# Changing a nanobody against a Pricia antarctica oxygenase

The surface covered by this binder consisted of an exposed strand, a short helix followed by a loop rich in aromatic residues, and several neighbouring loops. It belongs to a 2OG-Fe(II) oxygenase superfamily protein from Pricia antarctica, and the binder was a 125-residue nanobody. Every structure and binding outcome here was computed, not measured.

Target sequence: MEIVPSGERGTNTFYDRENDYLDIHRDIDKCDLTLITCLYSALPPNSANGLLYLYLERQNEDLSSIYADRFWGYRTIALKPGQSILLQGGLVPNGINPMQANHRRIISALCYKRIS

Starting nanobody: QVQLVESGGGLVQTGGSLRLSCAASGRTSGILEVGWFRQAPGKEREFVSSIMWIGGITFYANSVKGRFTISRDNAKNTVYLQMNSLKAEDTAVYYCAAEAVDDPDEEIQIPEVYWGQGTQVTVSS

Predicted complex (target, then binder):
């Protein structure tokens, strides 16, 4: 598999307001692969705040089907500062669990395109 | 690691209301989402409604939108399903389910689904 940067700027997303979250979605068309990095996290220990969830087993479903039956087919990822994952975000439905008040996370997302 | 106890089921006339409760106990810090499913005799279990444990964001099946309301009492670790304008088609055993991770600090996990014992809702004409 050969990849190149997409040419799009990456994003830094600040999760610092009550109920900040990212609903189930697929990444934009230019992102065959998304490198997701946790840059900062001030979360209470032993909590589900801000967990990344990935519907790895449901890549071929319409999002409406996933909304209608949300309780299966996903994994959670607790990224710590400096940790990254590489995700086929244009294919894998994904999101970020809500945040409680007075907590903060900063997530970087970089896009890559496949050329082969 | 999560125990769920449902209550509030019963017999009600068409057009009536019931409120179901689901009390969560045990290792509740890893709960991601709590929801209600129902199963009528001879049918597959179907999703009814759910609420994110953190933030309280709610989801509904199309068949119950506008009639059912899900909510959470944070102090009691309890989720409620207010069911209004009940129809015969709502007759089923209603199950509370929670999706949770055992250790939220663990880097990668497959969430487990925990189920209650179910509570019967019967809507008579």

Residues are numbered sequentially along each chain, not by an antibody scheme. At the start, the nanobody's CDR3 ran along target residues Thr76 to Ala78, its CDR2 reached Tyr21 and Pro98, and several of its side chains gathered around target Phe71. Each mutant was compared with the template, meaning the best design so far.

## Ile31Leu and Glu33Pro

In CDR1, Ile31 grazed target Ala48, while Glu33 lay against target Arg70 and Phe71, forming a salt bridge with the arginine. When both changes were introduced, the predicted complex was about as tight as before, and the template stayed. Leu31 remained peripheral, and Pro33 kept only the Phe71 contact, suggesting that the salt bridge contributed little.

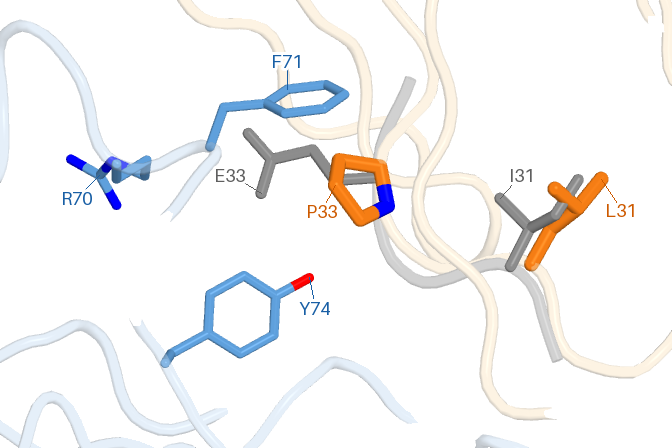
Glu33Pro and Ile31Leu near target Arg70, Phe71 and Tyr74, with old side chains in gray, new ones in orange and target residues in blue. Throughout, dashed lines are the polar contacts of just the one model drawn; the text goes by what most predictions agree on, which may be fewer bonds.

## Glu107Tyr

Glu107 in CDR3 paired its backbone with target Ala78 and hydrogen-bonded to target Gln83. The predicted effect on affinity was beneficial, and this mutant became the template. Tyr107 kept the backbone pairing, packed against target Ile77, Leu79 and Gln83, and hydrogen-bonded to the backbone of Ser84. Binder Ile108 also settled against target Arg75 and Ile77. The ring probably covered this hydrophobic patch better than a carboxylate could.

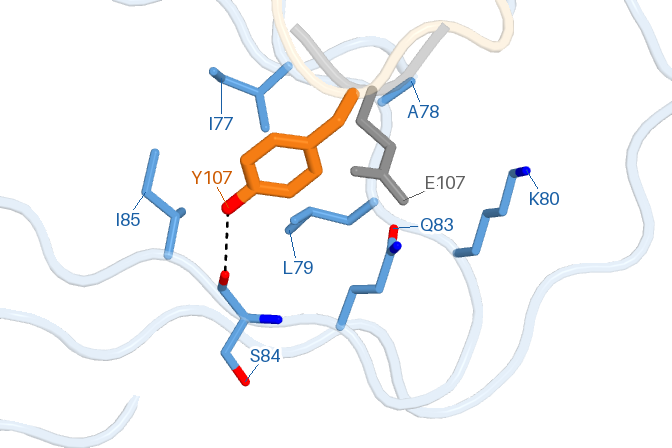
Glu107Tyr beside target Ile77 to Lys80 and Gln83 to Ile85.

## Leu32Tyr and Gly35Ile

In CDR1, Leu32 rested on target Tyr74, and Gly35 just reached target Phe71. With both changes, the binder ranked far below the template in predicted binding. No reliable pose emerged. Both replacements added bulk, so crowding is plausible, but neither was tested alone.

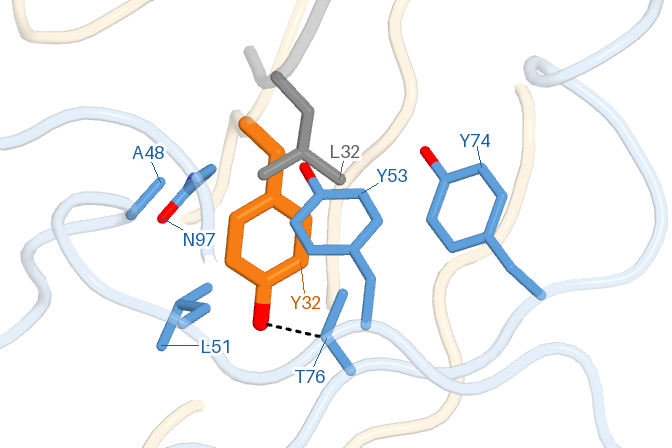
Leu32Tyr among target Ala48, Leu51, Tyr53, Tyr74, Thr76 and Asn97.

## Tyr107Gln

Tyr107 covered target Ile77, Leu79 and Gln83 and bonded to the backbones of Ala78 and Ser84. According to the prediction, the glutamine mutant bound worse than the template. Only the Ala78 pairing survived at this position, and binder Ile108 lost target Arg75. Removing the original glutamate's charge was apparently not enough: the ring seemed to matter.

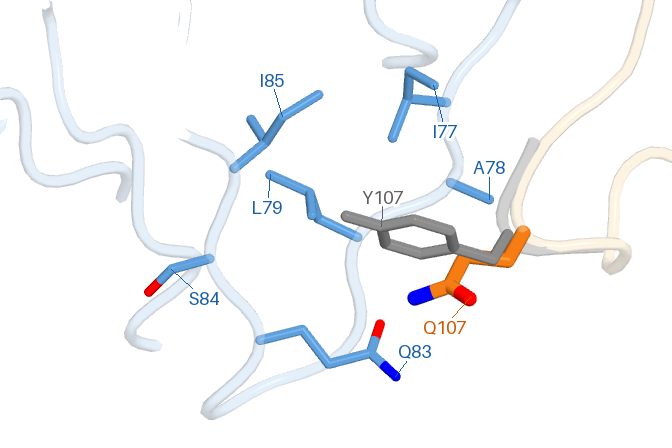
Tyr107Gln beside target Ile77 to Leu79 and Gln83 to Ile85.

## Gln109Tyr and Val113Gln

In CDR3, Gln109 paired its backbone with target Thr76, and Val113 touched target Phe71. This mutant was predicted to lose affinity and was set aside. Its placement was too uncertain to read contacts from. A polar glutamine may have suited Phe71 poorly, though the tyrosine could equally have been responsible.

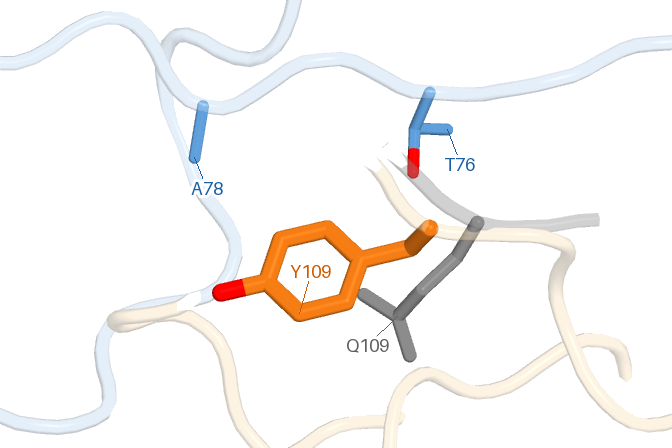
Gln109Tyr near target Thr76 and Ala78.

## Ser29Asn and Pro104Ala

Ser29 in CDR1 brushed target Asn46 and Ala48, while Pro104 in CDR3 sat against target Asn46 and Ser47. With these changes introduced, modelled binding stayed about the same, and the template was kept. Asn29 remained marginal. Ala104 preserved the packing and added a backbone hydrogen bond to Asn46, so the proline ring seemed dispensable.

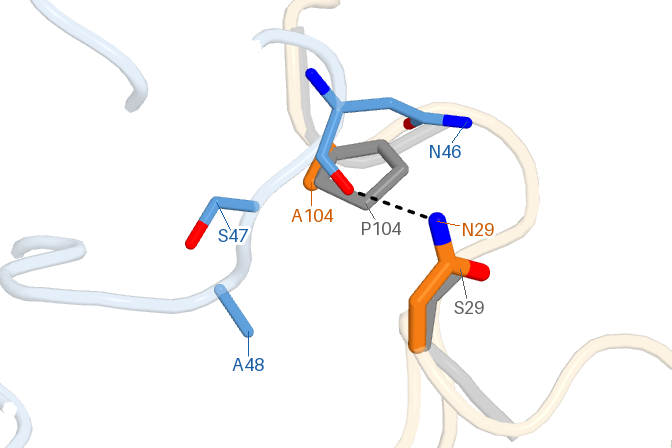
Pro104Ala and Ser29Asn by target Asn46, Ser47 and Ala48.

## Asp105Gly and Tyr107Arg

Asp105 touched target Pro45 and hydrogen-bonded to the backbone of Asn46, while Tyr107 occupied the target's Ile77 and Leu79 patch. When both were changed, the predicted complex was weaker. Gly105 lost the aspartate's contacts, and Arg107 retained only the pairing with target Ala78. The arginine's losses resembled glutamine's, although a more flexible CDR3 with glycine may also have contributed.

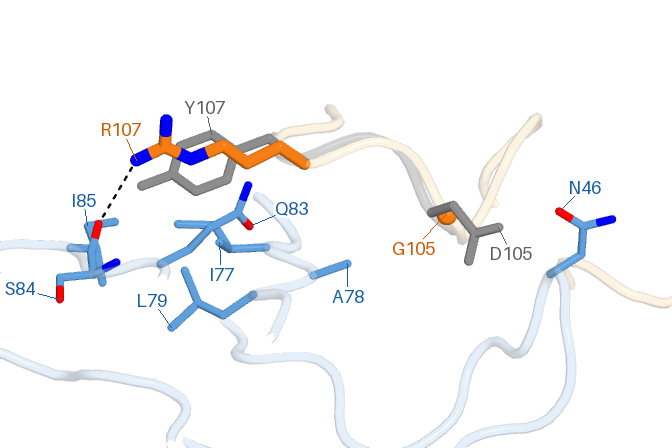
Tyr107Arg and Asp105Gly near target Asn46, Ile77 to Leu79 and Gln83 to Ile85.

## Ile57Leu and Val101Phe

Ile57 in CDR2 leaned on target Tyr21, and Val101 in CDR3 on target Thr76. The computed effect on affinity was strongly detrimental. The nanobody could not be placed with confidence. Phenylalanine, the larger change, may have lacked room, but its effect could not be separated from leucine's.

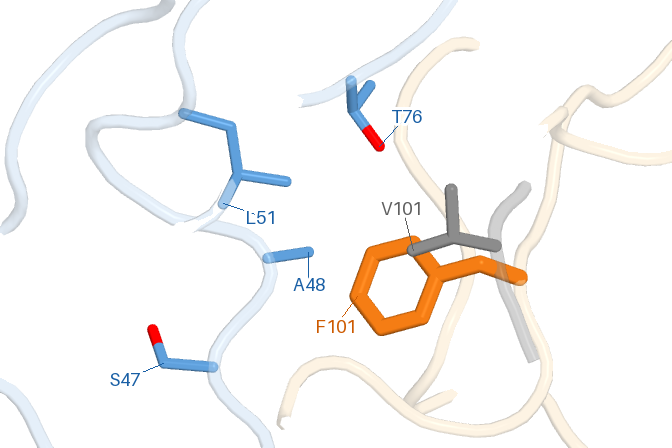
Val101Phe among target Ser47, Ala48, Leu51 and Thr76.

## Glu33Ala

Glu33 touched target Phe71 and formed the salt bridge with target Arg70. With alanine there, the binder ranked alongside the template in predicted binding and did not replace it. Ala33 kept only Phe71, and contacts elsewhere with target Tyr67, Ala68 and Thr76 dropped away. This single change supported the idea that the salt bridge was optional.

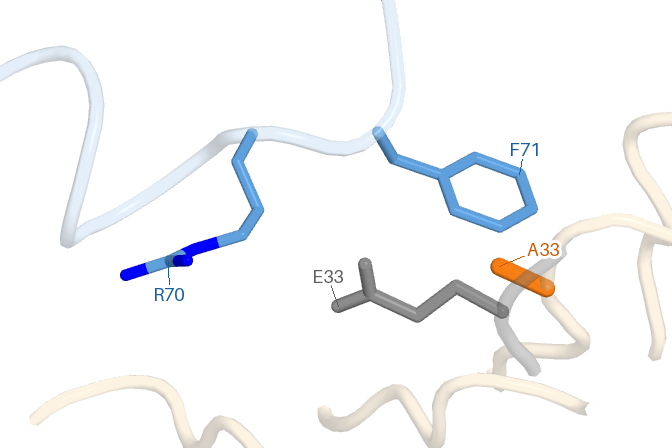
Glu33Ala next to target Arg70 and Phe71.

## Val34Tyr and Ile54Val

Val34 in CDR1 scarcely met target Phe71, whereas Ile54 in CDR2 packed against target Ala48, Asn49, Pro98 and Met99. According to the prediction, this mutant bound much like the template, which was retained. Tyr34 stayed at the margin. Val54 held Asn49 and Pro98 and traded the others for Gln100, suggesting that these loops accepted a smaller hydrophobic residue.

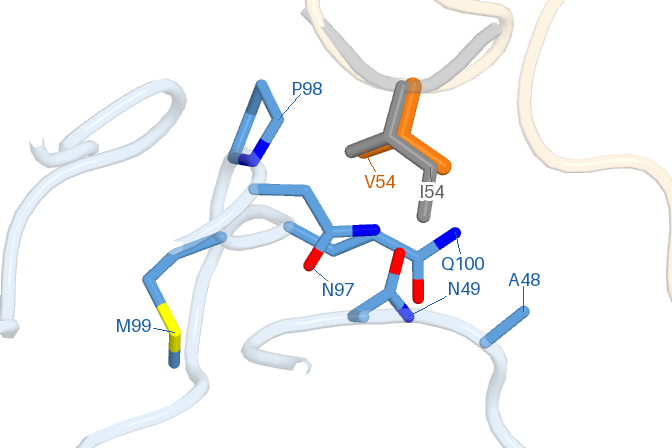
Ile54Val between target Ala48, Asn49 and Asn97 to Gln100.

## Glu33Leu and Glu99Val

Glu33 contacted target Arg70 and Phe71, while Glu99 in CDR3 packed against target Phe71 and Tyr74 and hydrogen-bonded to the tyrosine. This mutant was predicted to lose much of its affinity. No dependable pose was found. Since alanine and proline had been tolerated at 33, the likelier causes were leucine's bulk or valine's inability to hydrogen-bond through its side chain.

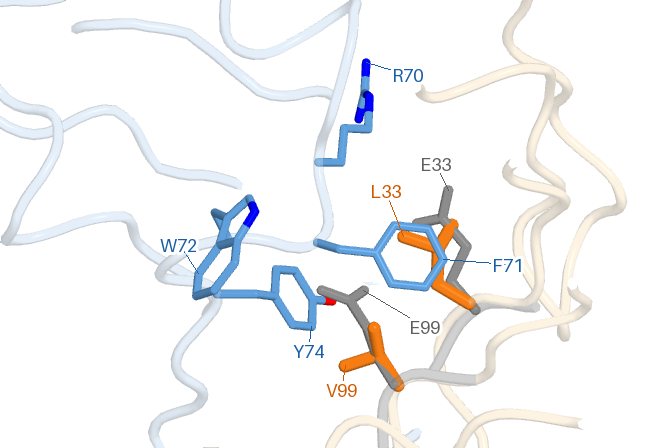
Glu99Val and Glu33Leu around target Arg70, Phe71, Trp72 and Tyr74.

## Ile110Tyr

Ile110 in CDR3 lay against target Arg75. With tyrosine introduced, binding was expected to stay about the same, so the template stood. Tyr110 packed on the same arginine, and binder Gln109 gained contacts with target Thr76 as Val101 lost its own. A ring apparently offered Arg75 no more than isoleucine had.

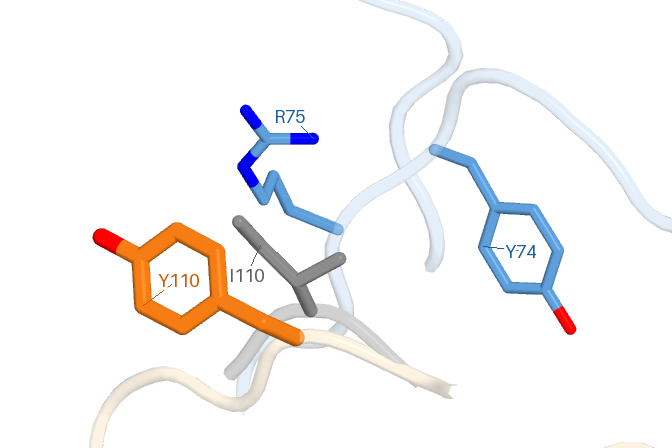
Ile110Tyr beside target Tyr74 and Arg75.

## Glu99Lys and Tyr107Trp

Glu99 touched target Phe71 and hydrogen-bonded to Tyr74, while Tyr107 covered target Ile77, Leu79 and Gln83. When both changes were introduced, the modelled complex was about as tight, and neither was carried forward. Lys99 kept the aromatic packing and hydrogen-bonded to the Phe71 backbone instead. Trp107 retained Ile77, Gln83 and the Ala78 pairing but lost Leu79 and Ser84. Unless the changes offset each other, 99 needed no negative charge and 107 accepted another aromatic ring.

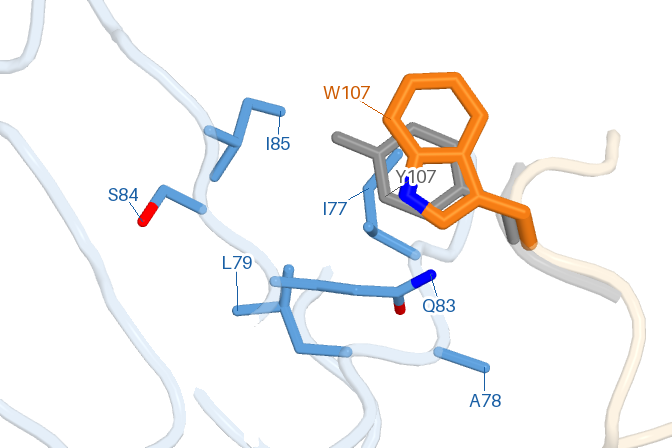
Tyr107Trp beside target Ile77 to Leu79 and Gln83 to Ile85.

## Ile110Tyr and Pro111Val

Ile110 touched target Arg75, and Pro111 spanned target Tyr74, Arg75 and Thr76. The predicted effect on affinity was detrimental. Tyr110 kept its contact, but Val111 no longer reached Thr76. Because Ile110Tyr alone had been neutral, the loss pointed to Pro111Val. Proline's rigid ring probably held CDR3 against the strand.

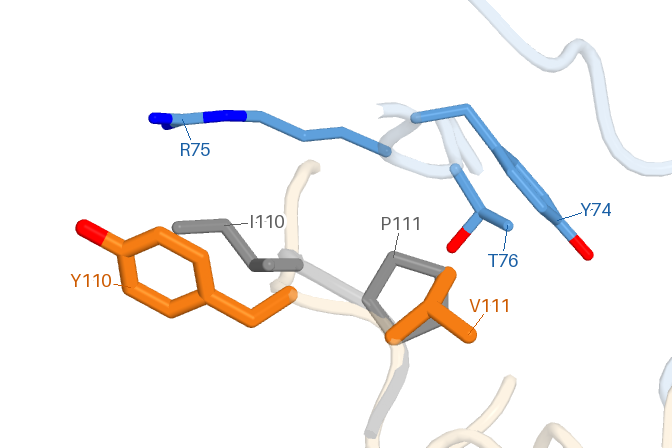
Pro111Val and Ile110Tyr along target Tyr74, Arg75 and Thr76.

## Phe59Tyr and Ile110Glu

Phe59 in CDR2 packed against target Tyr67 and Arg70, and Ile110 against target Arg75. With both changes, the binder ranked above the template in predicted binding and took its place. Tyr59 preserved the packing and added a hydrogen bond to target Asp23. Glu110 formed a salt bridge with Arg75, despite lying near the like-charged target Glu57. Either new polar interaction, or both, could explain the gain.

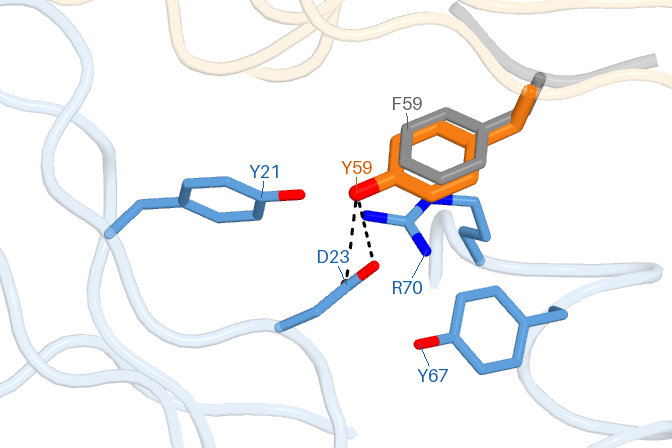
Phe59Tyr among target Tyr21, Asp23, Tyr67 and Arg70.

## Glu99Thr and Val101Ile

Glu99 packed against target Phe71 and Tyr74, hydrogen-bonding to the latter, and Val101 touched target Thr76. According to the prediction, this mutant bound better than the template, and both changes were kept. Thr99 retained the Phe71 packing and the Tyr74 hydrogen bond, Ile101 only skimmed target Leu51 and Thr76, and binder Met52 gained target Asn97. These contacts did not clearly explain the improvement. Threonine resembles valine in shape but carries a hydroxyl, which fitted a role for hydrogen bonding at 99.

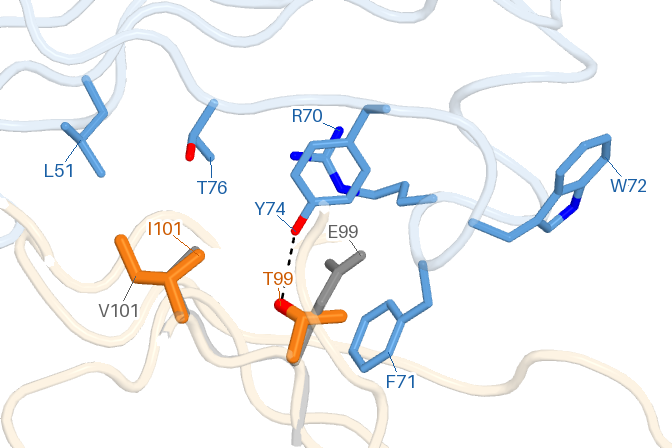
Glu99Thr and Val101Ile near target Leu51, Arg70 to Trp72, Tyr74 and Thr76.

## The final design

The best design carried Phe59Tyr, Glu99Thr, Val101Ile, Glu107Tyr and Ile110Glu. It ranked far above the start in predicted binding, with a moderately confident interface.

Final nanobody: QVQLVESGGGLVQTGGSLRLSCAASGRTSGILEVGWFRQAPGKEREFVSSIMWIGGITYYANSVKGRFTISRDNAKNTVYLQMNSLKAEDTAVYYCAATAIDDPDEYIQEPEVYWGQGTQVTVSS

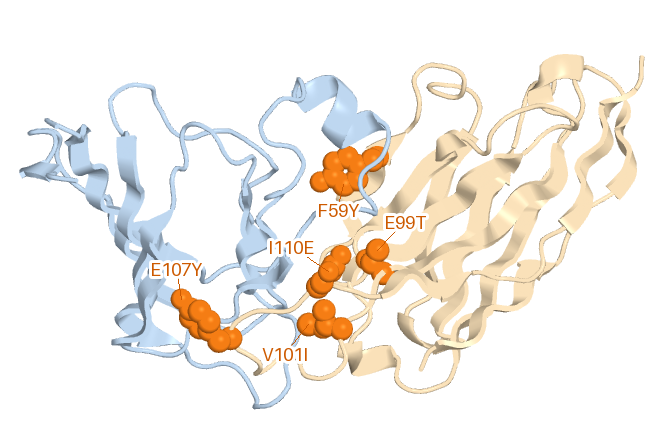
The final complex, with the target in pale blue, the binder in pale orange and side chains that differ from the start as orange spheres.

## What this target wants from a binder

The predictions favored a CDR3 paired through its backbone with target Thr76 and Ala78. The clearest preferences were an aromatic residue at binder position 107, covering the patch around target Ile77, and proline at 111. Tyrosine at 59 and glutamate at 110, facing target Asp23 and Arg75, were favored together.

Target Phe71 and Tyr74 formed the other anchor, contacted by binder Leu32, Phe37, Ser50, Ala97 and Thr99. The predictions were consistent with a hydrogen-bonding side chain at 99 and a branched aliphatic one at 101, while positions 33, 54 and 104 accepted smaller residues.

They disfavored glutamine at 107 and valine at 111. Other warnings came only from paired changes: added bulk at 32 and 35, glycine at 105 with arginine at 107, leucine at 57 with phenylalanine at 101, leucine at 33 with valine at 99, and tyrosine at 109 with glutamine at 113.